# A Minibinder Against a Helix-Turn-Helix Regulator, One Mutation at a Time

We began with a helical minibinder of 93 residues, which laid its second and fourth helices against a helix-turn-helix transcriptional regulator from Lachnospiraceae.

The target sequence: MEIGSETRIATDATDRATNATNLSVSLSDNEQSVLNAIRSNPKITQKQLQEATGITLGTIKRLLPKLQEKEKLERVGNRRSGQWKVND

The starting binder: SNPLSRRQLERIASTIIRIIKINVKNAKTKAELYDAIDEAANIMISQIRSPRSLRLLTRILEREQSRSKSYKVAEQIDFVADLVKDAAARLLQ

Backbone model:
């Protein structure tokens, strides 16, 4: 059963917009965990991400560029004082 | 599994750095770069079954990171060093 067309009517979370952007952006469990940790602490370091999520540093380093490419995550500021902005 | 010599580990590090330089030059996106380096590094790392050898490889890579004149190359060396540390941790579980 296609989720996009038939569940739209019945769901109480009509946040399923017909916007193709929502349909084209899917997140793994690891990606969602990383985004949640960043939302809670926009200045979080990669080591703190590992501590908060249990995901290895290697995996975190690979996930962050993918989240940026998907435009779910943006780095703002400089290297030393930069922080994350999560784009919902 | 038998530890690798320092000379063997330096050769592996040199190969890793060569692959990094090629992919820094050729990859079209940062995500593509990380995926390519992850794949190549894990193939080489999977052949190392000694935590001591993995720790020495980490130190060699960290030395090379500090010597690198390219920010992009240094970033990828740091990434591979983390992959090596992750592999060492898995062997100790």

Every structure and outcome here was predicted by computation, and none was tested at the bench.

The binder covered a mostly helical, positively charged stretch of the target. On binder helix 2, K30 rested against the target's P65, A31 against its P65, K66 and E69, and Y34 across its K61, R62 and P65. The binder's D35 made a salt bridge with target K66, and its D38 did the same with target R62.

On helix 4, the binder's D78 and D82 paired with target K61, and D82 also touched target L57. Binder F79 lay over the target's G58, K61 and R62, and binder L83 met G58 too. Binder D86 hydrogen-bonded to the backbone of that glycine and to T56, in a target loop.

A script chose the mutations, all of them in the binder. Each mutant was compared with the parent sequence, meaning the best design up to that point.

## Across from the target's lysines and arginine

Let's start with D to Y at position 35, on helix 2, which seemed to diminish predicted affinity sharply. The aspartate had paired with the target's K66. Tyrosine took away that charge and added a large ring, and the mutant could not be placed on the target with any confidence. Either lost charge or added bulk might have been responsible. We kept the aspartate.

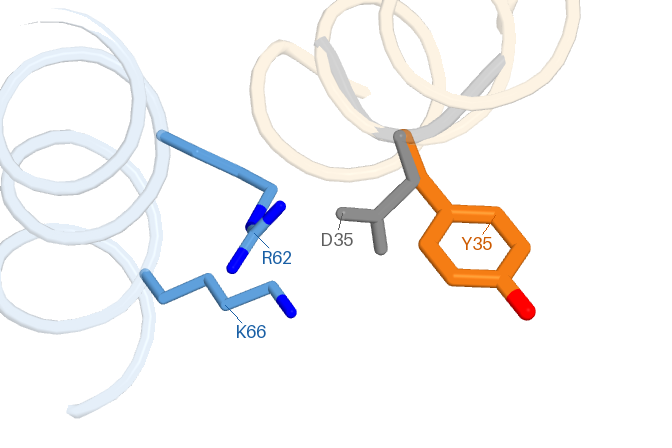
D to Y at position 35, laid onto the parent's pose, with the old side chain in gray, the new one in orange and target residues R62 and K66 in blue. The close-ups each come from a single predicted structure, whose polar contacts are dashed; only those that persist from model to model count as bonds in the text.

In our computational screen, F to W at position 79 was predicted to weaken binding severely. This helix 4 phenylalanine had covered the target's G58 and leaned on its K61 and R62. With tryptophan, no reliable arrangement of the complex emerged. A glycine lets a partner come very close to the backbone, so the larger ring may simply have lacked room. F79 stayed.

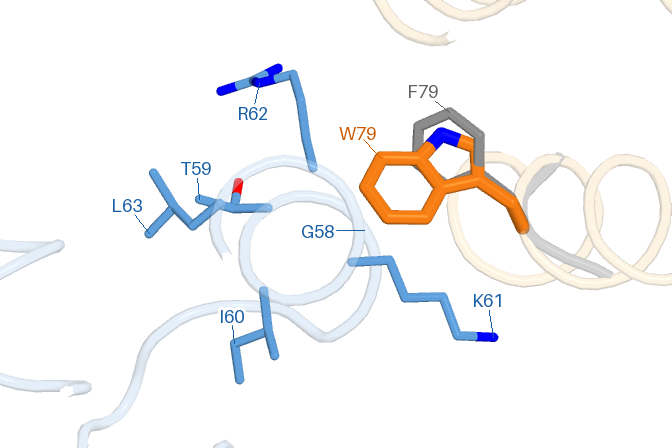
F to W at position 79, laid onto the parent's pose, with target residues G58 through L63.

For D to S at position 82, also on helix 4, the computed change in binding was an increase. The aspartate had touched target L57 and formed a salt bridge with target K61, whereas serine simply nestled against L57 and K61. Why might giving up a salt bridge help? The binder's D78 already paired with that lysine, and a carboxylate beside a leucine may have cost more in lost hydration than it earned. This mutant became the parent sequence.

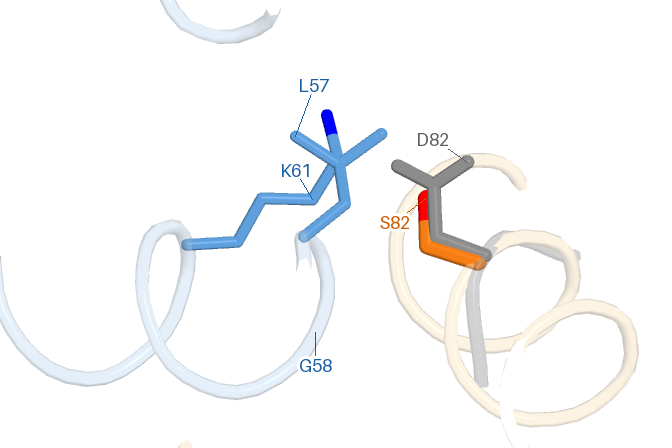
D to S at position 82, with target residues L57, G58 and K61.

G can look like a drastic choice in a helix or a convenient way to make space, and D to G at position 38 seemed to enhance predicted affinity. The aspartate on helix 2 had lain against the target's R62 in a salt bridge, while glycine only grazed that arginine. Lost contacts alone did not explain a gain, though removing the side chain may have let R62 settle more comfortably. We carried G38 forward along with S82.

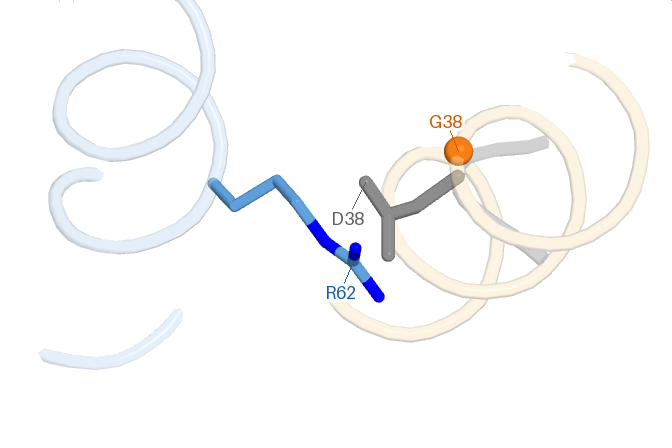
D to G at position 38, with target residue R62.

## Helix 1 and the helix 4 face

In the calculations, I to T at position 17 was predicted to leave binding essentially unchanged. This position on helix 1 made no lasting contact with the target as either residue, which probably explained why a smaller, more polar side chain mattered so little. The parent sequence kept its isoleucine.

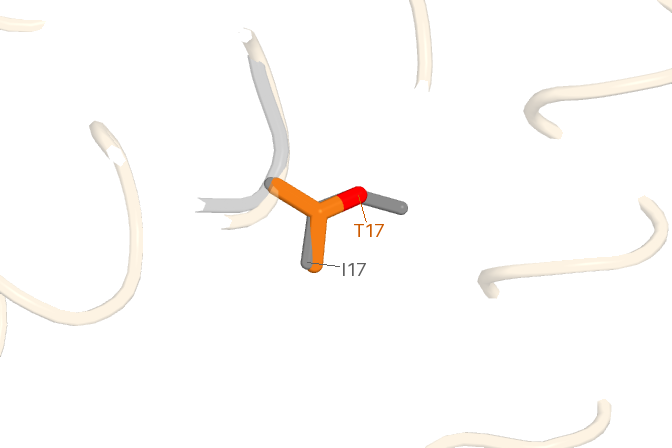
I to T at position 17, with the parent laid onto the mutant's pose and no target residue near enough to draw.

The modelled effect of L to Q at position 83 was a large decrease in binding. Leucine had sat against the target's G58, and with glutamine the binder's placement became uncertain. My reading is that the flat surface at a glycine suited a nonpolar partner, whereas an amide would have needed hydrogen bonds to make up for leaving water. We set this mutant aside.

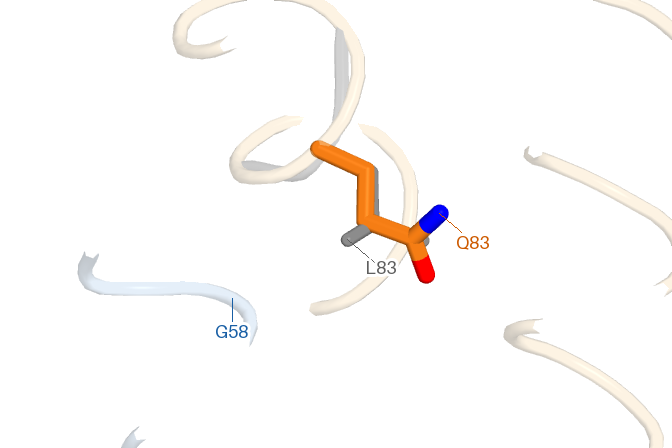
L to Q at position 83, laid onto the parent's pose, with target residue G58.

## Along helix 2

E to D at position 39 appeared to enhance affinity in the predictions. Glutamate had only brushed the target's R62, but aspartate formed a salt bridge with it. Notice that the charge was the same and the side chain was one methylene shorter, so the benefit plausibly came from where the carboxylate sat. This happened with G38 already in the binder, and we did not learn whether it depended on that glycine. D39 joined G38 and S82 in the parent sequence.

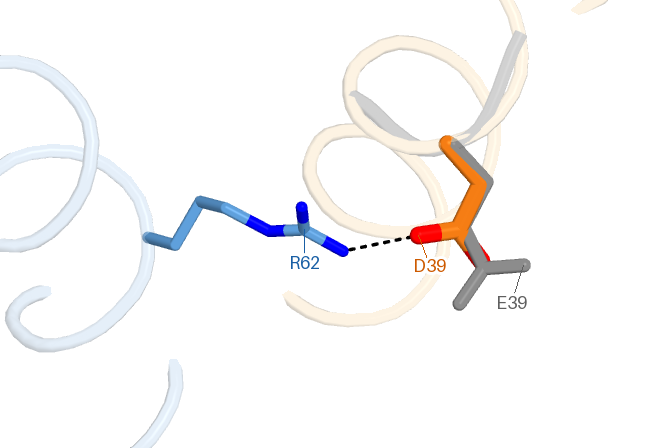
E to D at position 39, with target residue R62.

In our screen, A to R at position 31 was predicted to weaken binding. In this parent, alanine tucked against the target's P65 and K66. Arginine kept those contacts and reached target E69 with a salt bridge, and binder D86 regained a hydrogen bond to target T56 that the parent lacked. However, binder Y34 came away from target R62. Perhaps the long, positive side chain shifted the fit at a cost that the new polar contacts could not repay. Alanine was retained.

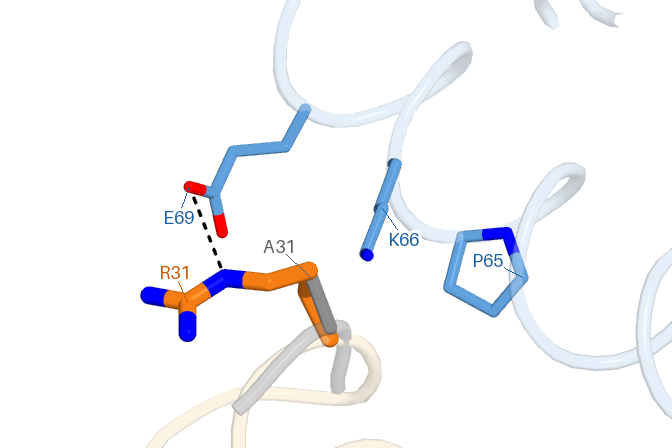
A to R at position 31, with target residues P65, K66 and E69.

For A to S at position 40, the predicted change in binding was essentially none. Although it was next in sequence to the binder's D39, neither alanine nor serine engaged the target steadily here, so the added hydroxyl apparently had nothing to offer the interface. The parent sequence stood.

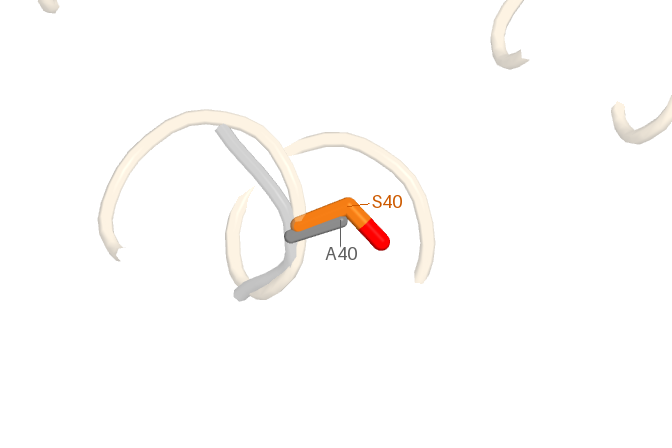
A to S at position 40, with no target residue close enough to show.

D to Y at position 35, now tried in the updated parent, seemed to diminish modelled affinity greatly. By this stage the aspartate formed salt bridges with the target's R62 and K66, and its backbone hydrogen-bonded to R62. Tyrosine preserved the backbone bond and leaned on the arginine, but the charge pairing vanished. Binder A31 also lost touch with target K66, as did binder Y34 with R62. The ring was apparently a poor substitute for the carboxylate, and D35 stayed.

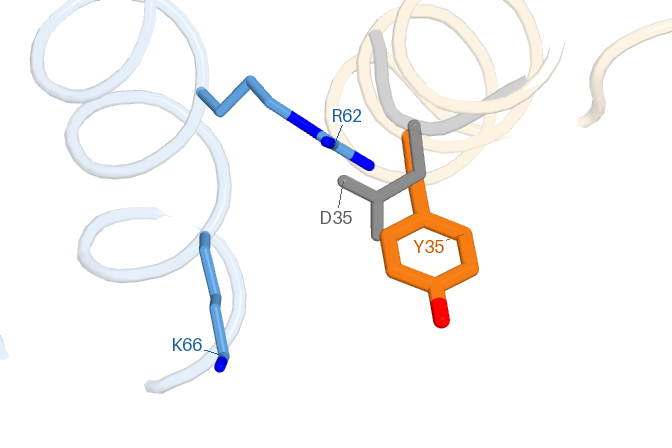
D to Y at position 35, with target residues R62 and K66.

## Helix 3 and the edges of the site

Computationally, S to R at position 66 of the binder was expected to leave binding about where it was. Neither residue at this helix 3 position held a contact with the target. The hydrogen bond from binder D86 to target T56 reappeared without evident benefit, which suggested that it was not decisive by itself. We did not keep the mutation.

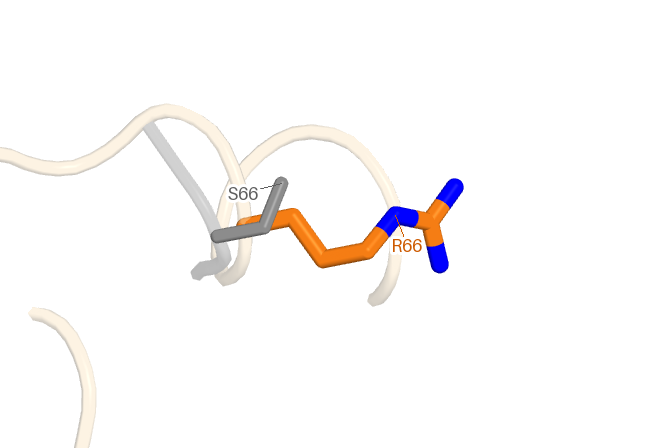
S to R at binder position 66, with no target residue within drawing range.

The computed result of A to K at position 31, on helix 2, was a steep decrease in binding. Where alanine had fitted against the target's P65 and K66, lysine left us without a trustworthy model of the complex. Together with the arginine mutant, this suggested that a long, positive side chain was unwelcome beside the target's lysine, although we could not separate size from charge. Alanine remained.

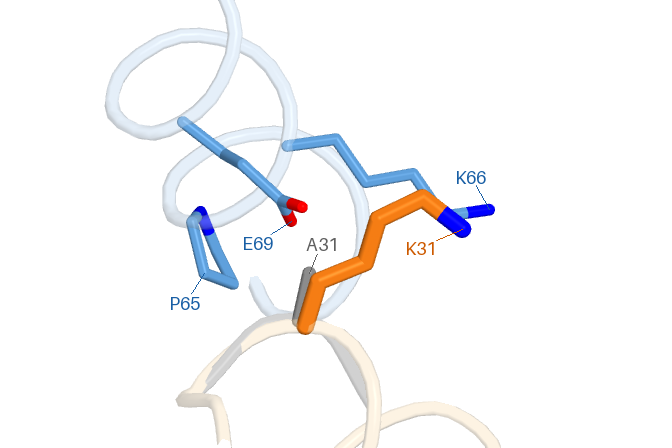
A to K at position 31, laid onto the parent's pose, with target residues P65, K66 and E69.

At the other edge, on helix 4, D to Y at position 86 seemed to cut predicted affinity drastically. Aspartate had rested on the target's T56 and hydrogen-bonded to the backbone of its G58, and the tyrosine mutant found no well-defined way to dock. Backbone amides exposed at the start of a helix are natural partners for a short carboxylate, and a bulky phenol probably could not fill that role. We kept D86.

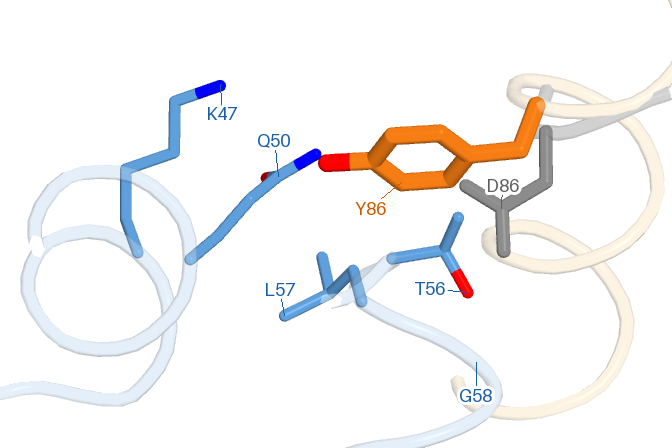
D to Y at position 86, laid onto the parent's pose, with target residues K47, Q50, T56, L57 and G58.

## Binder positions 34 and 35

In the screen, D to W at position 35 was predicted to weaken binding substantially. Tryptophan kept the backbone hydrogen bond to target R62, added a bond to that arginine's own backbone, and lay against R62 and K66. Binder A31 also reached target E69. But the aspartate's salt bridges were gone, and binder Y34 slipped off R62. The new contacts apparently could not replace what was lost, so the parent sequence was unchanged.

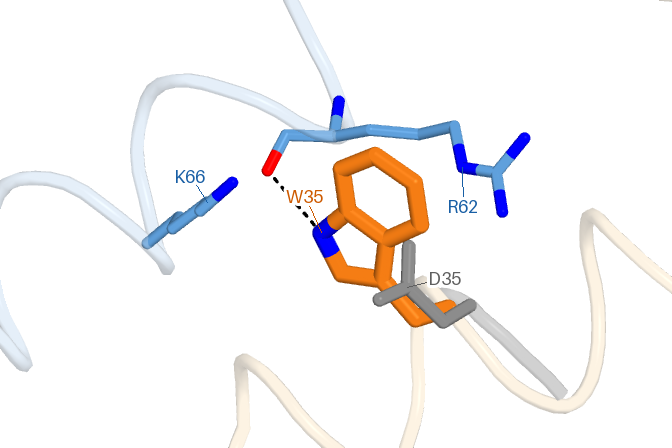
D to W at position 35, with target residues R62 and K66.

For Y to A at position 34, the modelled change in binding was a large decrease. Tyrosine had stretched across the target's K61, R62 and P65, while alanine scarcely reached R62 and P65. Binder K30 lost its contact with P65 as well. New contacts from binder A31 to target E69 and from binder D86 to target T56 did not rescue the mutant, probably because so much packing surface had gone with the ring. Y34 stayed.

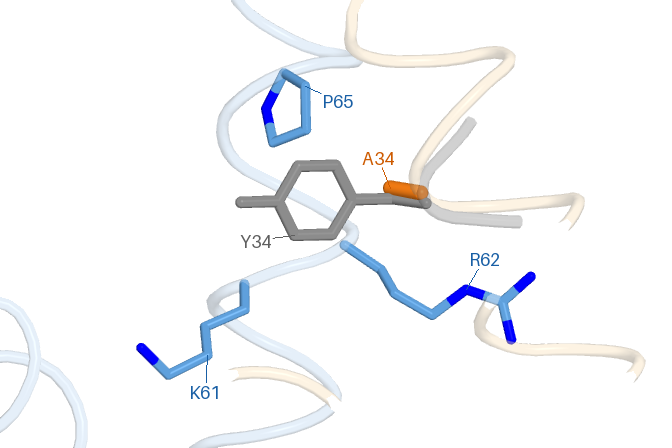
Y to A at position 34, with target residues K61, R62 and P65.

D to Q at position 35 appeared to diminish computed affinity markedly. Glutamine offered a hydrogen bond to target K66 in place of the aspartate's salt bridges and its backbone bond to target R62. That arginine now bonded to the backbone of binder G38 and lost contact with binder Y34. Since a polar residue without a ring also fared badly, lost charge looked like the common thread at this position. We retained the aspartate.

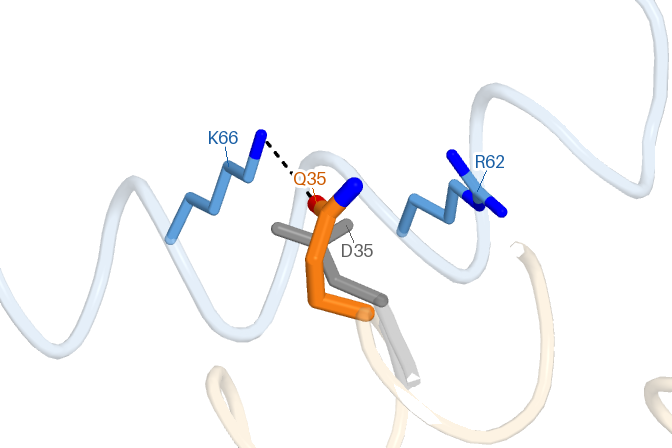
D to Q at position 35, with target residues R62 and K66.

In our calculations, Y to Q at position 34 was predicted to weaken binding greatly. Without the tyrosine spanning the target's K61, R62 and P65, the binder had no dependable placement, so there were no new contacts to interpret. Glutamine had more reach than alanine, but presumably it too lacked the broad, flat face that suits a proline and the carbon stems of lysine and arginine. This mutant was dropped.

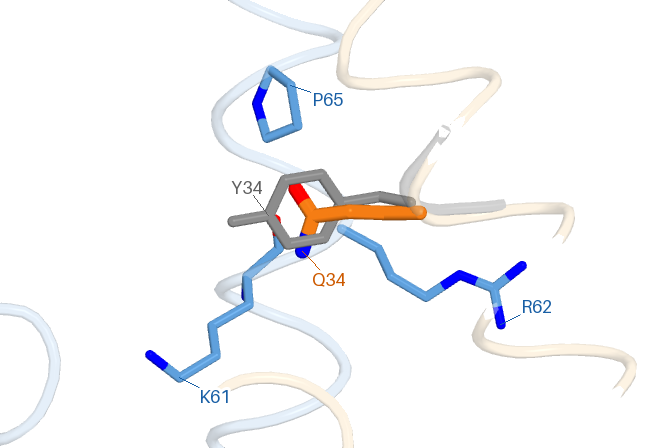
Y to Q at position 34, laid onto the parent's pose, with target residues K61, R62 and P65.

## The whole interface

The best design combined D to S at position 82, D to G at position 38 and E to D at position 39. It was predicted to bind far better than the starting design, and its interface was modelled with confidence.

Its sequence: SNPLSRRQLERIASTIIRIIKINVKNAKTKAELYDAIGDAANIMISQIRSPRSLRLLTRILEREQSRSKSYKVAEQIDFVASLVKDAAARLLQ

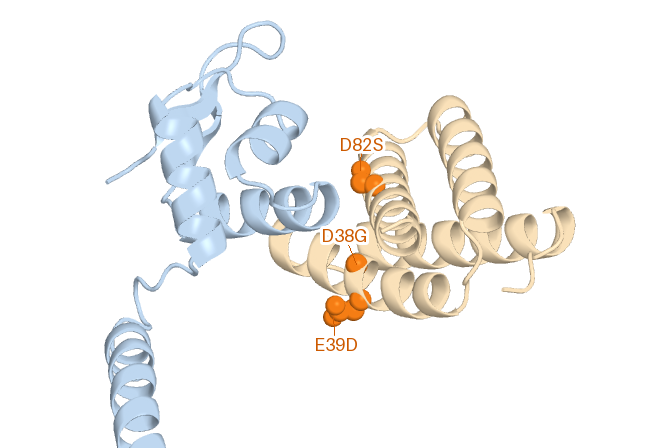
The whole final complex, with the target in pale blue, the binder in pale orange and the side chains that differ from the start as orange spheres.

So what did this target want from a binder? The predictions favored close packing along its helix, with the binder's Y34 over target K61, R62 and P65, and its F79 and nonpolar L83 over target G58. At the edge, they preferred a small alanine at binder position 31, alongside K30 against target P65.

They also favored precisely placed acids: binder D35 between target R62 and K66, D39 at R62, and D86 at the backbone of G58. Binder D78 paired with target K61, though it was never varied. Even against this positive surface, an acid was not always preferred, since small, neutral residues did better at binder positions 38 and 82.

The changes to avoid, by these predictions, were neutral replacements at position 35, long positive side chains at 31, loss of the ring at 34, a polar amide at 83, and bulkier aromatics at 79 or 86.